Designing a minibinder against an aprataxin-like HIT domain

Target, the HIT domain of the Schizosaccharomyces pombe aprataxin-like protein: LKVYIESPESYKNVIYYDDDVVLVRDMFPKSKMHLLLMTRDPHLTHVHPLEIMMKHRSLVEKLVSYVQGDLSGLIFDEARNCLSQQLTNEALCNYIKVGFHAGPSMNNLHLHIMTLDHVSPSL

Starting design, an 82-residue minibinder: SKDNWVWPFLIPKAKDKNGKPPEKEIFLIEIDKDGKIIGVVTPKGEVVEFTKDELVEYLKKEKYDVEAFLKQFDQIVEFQKQ

The predicted pose of the binder on its target:
Amino acid sequence: LKVYIESPESYKNVIYYDDDVVLVRDMFPKSKMHLLLMTRDPHLTHVHPLEIMMKHRSLVEKLVSYVQGDLSGLIFDEARNCLSQQLTNEALCNYIKVGFHAGPSMNNLHLHIMTLDHVSPSL
Amino acid sequence: SKDNWVWPFLIPKAKDKNGKPPEKEIFLIEIDKDGKIIGVVTPKGEVVEFTKDELVEYLKKEKYDVEAFLKQFDQIVEFQKQ
């Protein structure tokens, strides 16, 4: 994952980047749409679940804000490409979840953005 | 454990009041692979070891939309069990 934050322009799987974040398709997706939103801060590696919970709330809020705001159109378009072009943004909101896999990682801190394909949709 | 997840739960206050759209507030919830809540950080920054039932009681007391939480929680636990 480090190569994506260092040279995002070089990879087709990168669908958005700026100075702060990179949005990339997971090469081993857990669901029909599986994206990673990565911080480009080189010091945020090996982040333990407790550290996310206690120390990084403002970063979590920033990443969630990207998903809900500037990146929402790209994410909805990608979800339609992965699931169905007939799905509205409103319907897609019921399927899309974001989360951190909690454990030591040599990679930069990243938010998973996934469709919940294997879960019964709520009406 | 290394299989736990930390989920940002976006939970609105209960009922929109008089033209104010409900804002979703962020709870950080660590959940193990069995669906057990390990810890919660509330929107105020409080770190609490709630059980699911205790978190529901907190959400009721603080006037959050409990059904929105339960829907998200059930979806996430089902996802984590695969």

The site combines a target strand, Lys97 to His101, with a neighboring helical surface bearing Met53, Arg57, Val60 and Val64. The binder's first strand pairs with the target strand through backbone hydrogen bonding and lays Trp5 and Trp7 against target Gly99 and Met114. Its second and third strands cover the helical surface, while its second helix reaches the target loop around Leu116. All structures and outcomes here are computed predictions, unconfirmed by experiment. Each mutant is made from, and compared with, the best design so far.

1. Leu10→Gln, in the binder's first strand, is predicted to be tolerated, leaving the ranking about the same. Leucine rests against target Val64, whereas glutamine hydrogen-bonds to target Gln68. The polar contact may simply offset the lost hydrophobic one, and the starting design stays.

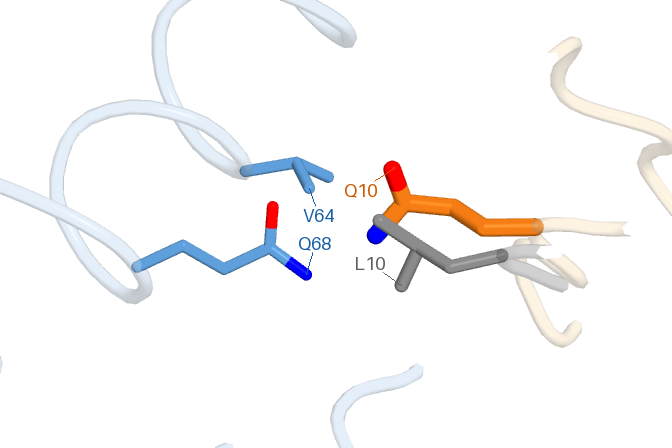
Leu10→Gln, with the old side chain in gray, the new one in orange, and target Val64 and Gln68 in blue. Throughout, dashed lines are the polar contacts of just the one model drawn; the text goes by what most predictions agree on, which may be fewer bonds.

2. Lys71→Tyr, in the second helix, leaves predicted affinity essentially unchanged and is not kept. Lysine lies against target Ser122, while tyrosine only grazes target Asn94. The aromatic ring apparently finds little surface to bury here.

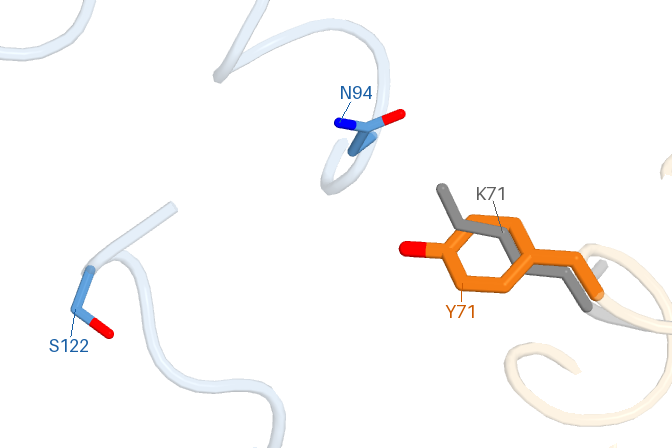
Lys71→Tyr beside target Asn94 and Ser122.

3. Val41→Tyr, in the third strand, gives a poorer predicted binder and is dropped. Valine contacts target Met53; tyrosine keeps that contact and adds packing and a backbone hydrogen bond with target Arg57. However, binder Val6 and Glu30 both lose touch with target Met53, suggesting that the larger ring disturbs its neighbors' fit.

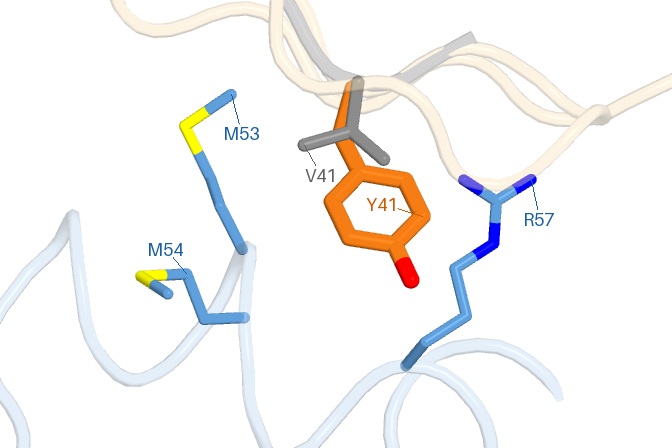
Val41→Tyr with target Met53, Met54 and Arg57.

4. Trp5→Gln/Leu28→Val/Gln75→Thr is predicted to be severely damaging and is discarded. In the starting design, Trp5 spreads across target Phe100, His101, His112 and Met114, Leu28 in the second strand meets target Met53, and Gln75 in the second helix hydrogen-bonds to the backbone of target Asn94. The mutant cannot be placed reliably on the target. Losing the broad indole ring is a plausible cause, but the edits' effects cannot be separated.

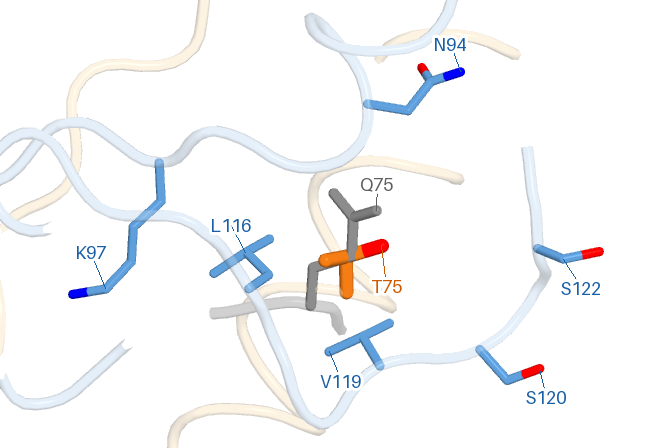
Gln75→Thr among target Asn94, Lys97, Leu116 and Val119.

5. Phe79→Glu, in the second helix, probably ranks lower and is not adopted. Phenylalanine sits against target Lys30, Met114 and Leu116. Glutamate keeps only the last of these, touches target Lys97, and hydrogen-bonds to target His118 and the backbone of Asp117. Binder Trp7 also loses target Met114, so the new polar bonds may not repay the loss of hydrophobic cover.

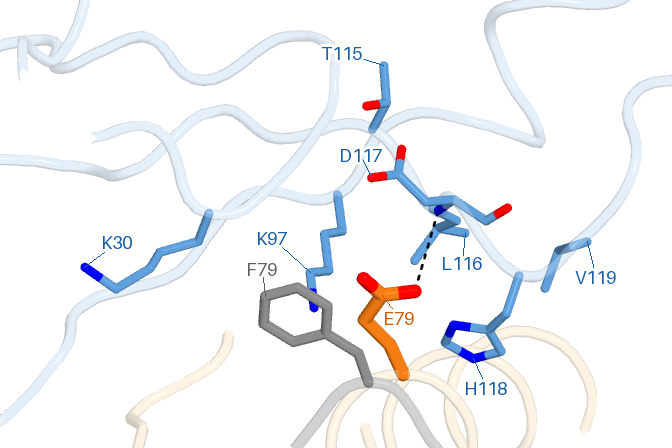
Phe79→Glu with target Lys30, Lys97, Leu116, Asp117 and His118.

6. With Asp3→Tyr/Leu10→Gly/Ile26→Val, predicted affinity decreases sharply, and the starting design stands. Before the edits, Asp3 in the N-terminal loop skims target His101 and Ala102, while Leu10 and second-strand Ile26 share target Val64. No dependable binding arrangement emerges for the mutant. Shrinking both hydrophobic residues could uncover that valine, and glycine could loosen the strand, though no single edit can be blamed.

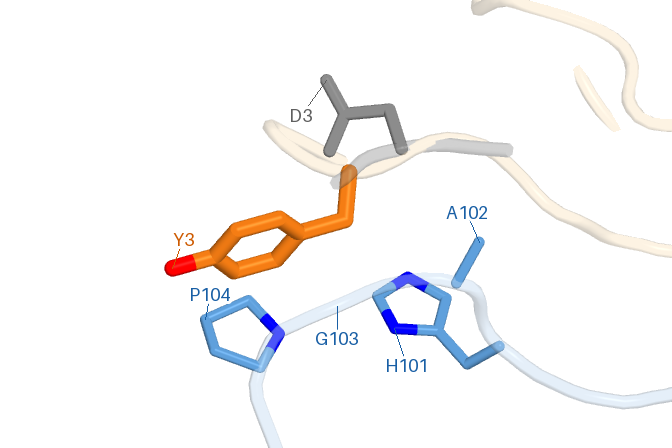
Asp3→Tyr near target His101, Ala102, Gly103 and Pro104.

7. Leu28→Phe is strongly disfavored by the calculation and is set aside. Where leucine meets target Met53, phenylalanine also reaches target Arg57 and Val60. Meanwhile, binder Pro8, Leu10 and Ile26 lose their respective contacts with target Val60, Val64 and Glu61. The ring seems to act as a wedge, gaining contacts of its own while lifting its neighbors off the helix.

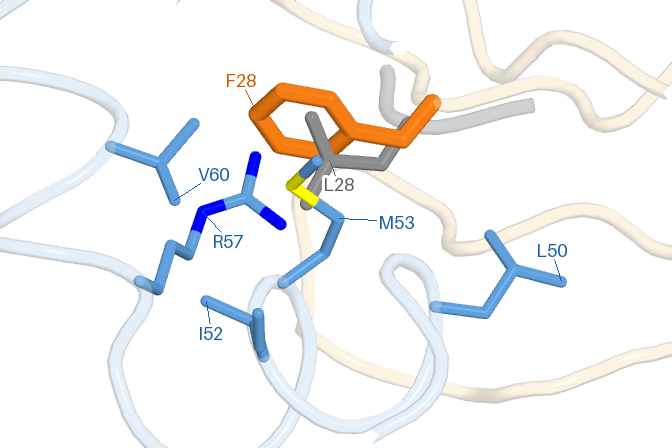
Leu28→Phe with target Ile52, Met53, Arg57 and Val60.

8. Gln75→His ranks about level with the best design so far and is not kept. Histidine leans on target Tyr95, giving up glutamine's hydrogen bond to target Asn94 and its contacts with target Leu116 and Val119. That bond appears dispensable, although new contacts at the binder's N-terminus may compensate.

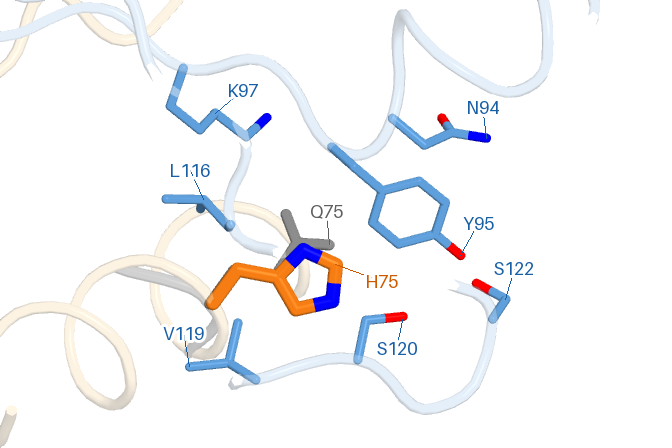
Gln75→His among target Asn94, Tyr95, Leu116 and Val119.

9. Glu78→Lys, in the second helix, is predicted to be advantageous, and this mutant becomes the best design so far. Glutamate touches target Val119, but lysine has no lasting partner. Elsewhere, binder Lys71 gains a hydrogen bond to target Asn94, and binder Leu28 shifts from target Met53 to Ile52. The charge reversal may alter how the helix settles, but the contacts offer no direct explanation.

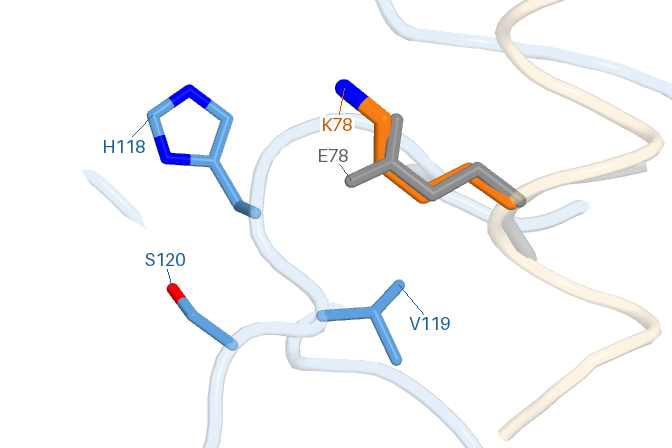
Glu78→Lys near target His118, Val119 and Ser120.

10. Pro8→Val/Leu10→Gln/Gly39→Lys ranks slightly higher, and all three edits are carried forward with Lys78. In the first strand, proline contacts target Val60, Val64 and Val98 but has no amide hydrogen to donate. Valine has one, and it forms a backbone hydrogen bond with target Val98, extending the strand pairing while giving up the helical contacts. Gln10 again bonds to target Gln68. In the third strand, Lys39 lies along target Leu50 and Met53, where glycine hardly made contact. Leu10→Gln alone was neutral earlier, which hints at the other edits without isolating either.

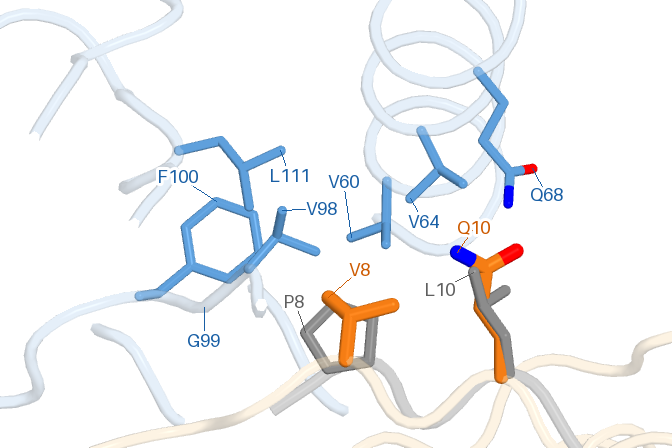
Pro8→Val/Leu10→Gln with target Val60, Val64, Gln68 and Val98.

11. Glu25→Tyr, in the second strand, makes no appreciable difference to predicted affinity and is not retained. Neither side chain stays in contact with the target, which probably explains why so large a chemical change matters so little.

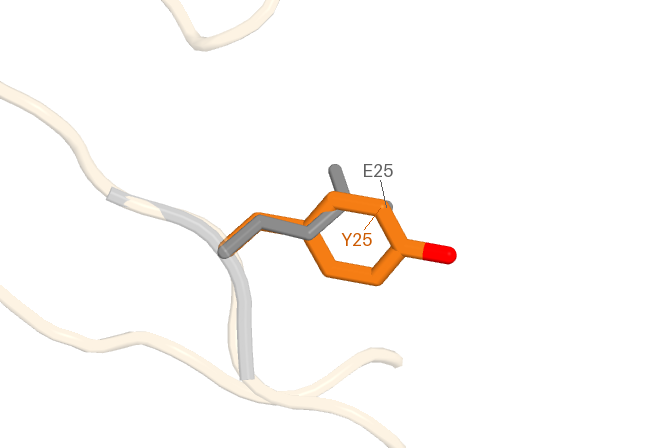
Glu25→Tyr, with no target residue near enough to be drawn.

12. The calculation disfavors Asp3→Glu/Gln10→Thr/Pro43→Ile, so these edits are dropped. Glu3 makes fuller contact with target His101 than aspartate does, Thr10 preserves the bond to target Gln68, and loop residue 43 only brushes target Arg57 in either form. Binder Val6 and Glu30 lose target Met53, however, and binder Ile26 stops packing against target Arg57. A looser fit on the helical surface may be responsible, but it cannot be traced to one edit.

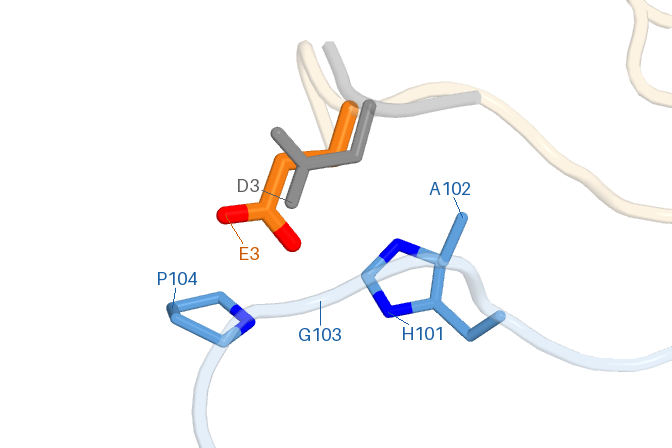
Asp3→Glu near target His101, Ala102, Gly103 and Pro104.

13. Gln75→Ser is predicted to be tolerated, with no clear gain, and glutamine stays. In the best design so far, glutamine hydrogen-bonds to target Asn94 and Lys97. Serine bonds to target His118 instead, and binder Lys78 picks up bonds to target His118 and Ser120. This region seems to accept alternative polar arrangements.

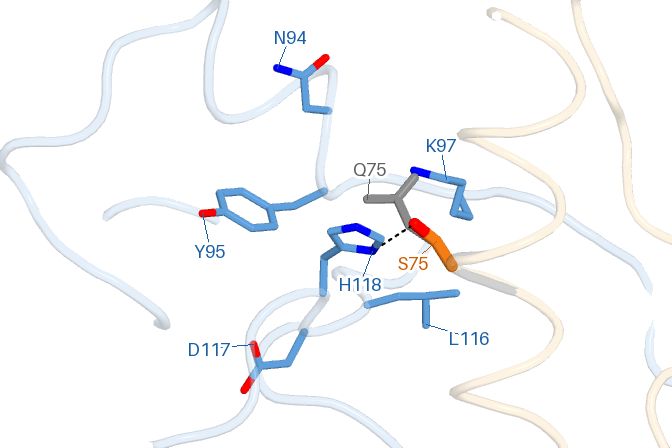
Gln75→Ser among target Asn94, Lys97, Asp117 and His118.

14. With Asp3→Ser, predicted affinity increases slightly, and the edit is kept. Aspartate skims target His101, while serine lightly brushes the target stretch from His101 to Pro104. Binder Trp5 regains target Gly99 and binder Leu28 regains target Ile52, though other contacts disappear. A small, uncharged residue may sit more easily here, but such faint contacts leave the cause uncertain.

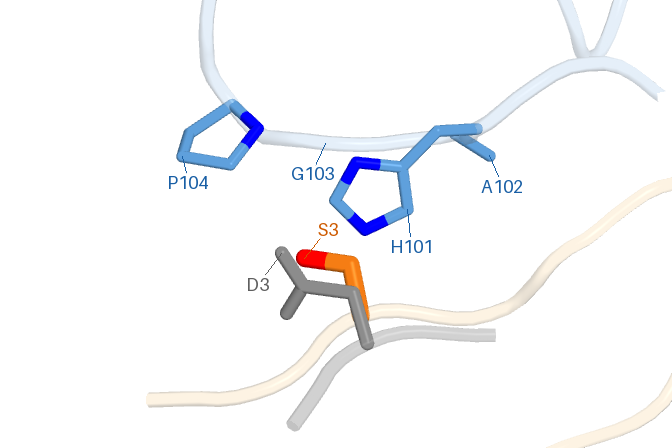
Asp3→Ser near target His101, Ala102, Gly103 and Pro104.

15. Leu28→Ala is about as good a predicted binder as the best design so far, and leucine remains. Leucine now touches target Ile52 and Val60, whereas alanine touches target Met53. Together with the phenylalanine mutant, made on an earlier design, this suggests that the position accepts less bulk more readily than more.

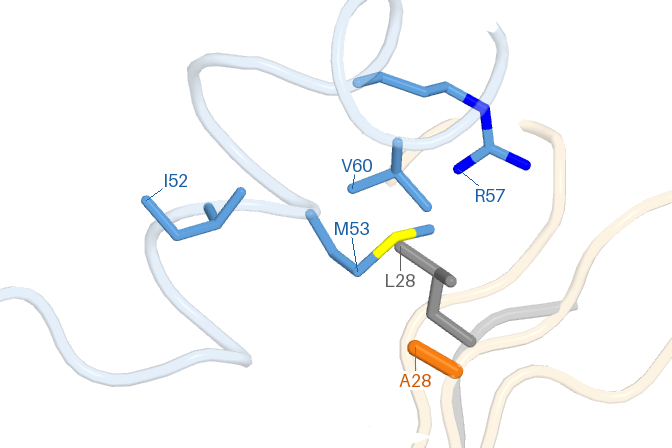
Leu28→Ala with target Ile52, Met53, Arg57 and Val60.

The best design overall carries Asp3→Ser/Pro8→Val/Leu10→Gln/Gly39→Lys/Glu78→Lys. It ranks far higher than the start, and its interface is predicted with confidence.

Final design: SKSNWVWVFQIPKAKDKNGKPPEKEIFLIEIDKDGKIIKVVTPKGEVVEFTKDELVEYLKKEKYDVEAFLKQFDQIVKFQKQ

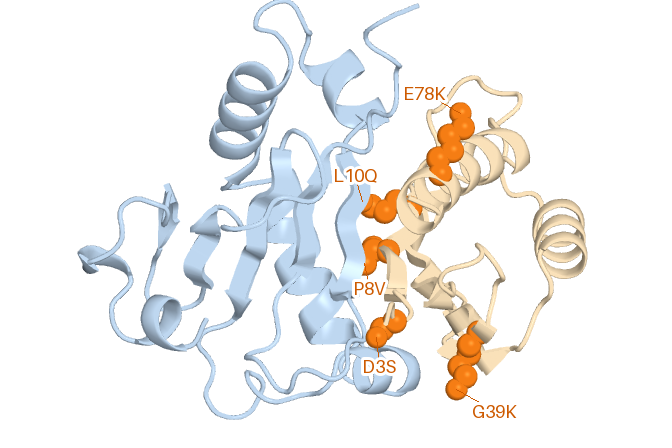
The final complex, with the target in pale blue, the binder in pale orange, and side chains that differ from the start as orange spheres.

The predictions favor a binder that pairs with the target's strand and adjoining loop, with backbone hydrogen bonds from binder Asn4, Val6 and Val8 to target Ala102, Phe100 and Val98. Large aromatic side chains at binder positions 5, 7 and 79 cover the surface around target Met114, although only position 79 was changed alone. Moderately sized aliphatic residues at binder positions 6, 26, 28 and 41 fit the helical surface from target Ile52 to Val64, joined by the long side chain of binder Lys39.

Around this core, the calculation prefers lysine to glutamate at binder position 78 and, slightly, serine to aspartate at position 3. Position 10 accepts leucine or glutamine, and positions 25, 71 and 75 tolerate the replacements tried. The predictions argue against aromatic bulk at positions 28 and 41, probably against a negative charge at 79, and against combinations that trim several hydrophobic interface residues at once.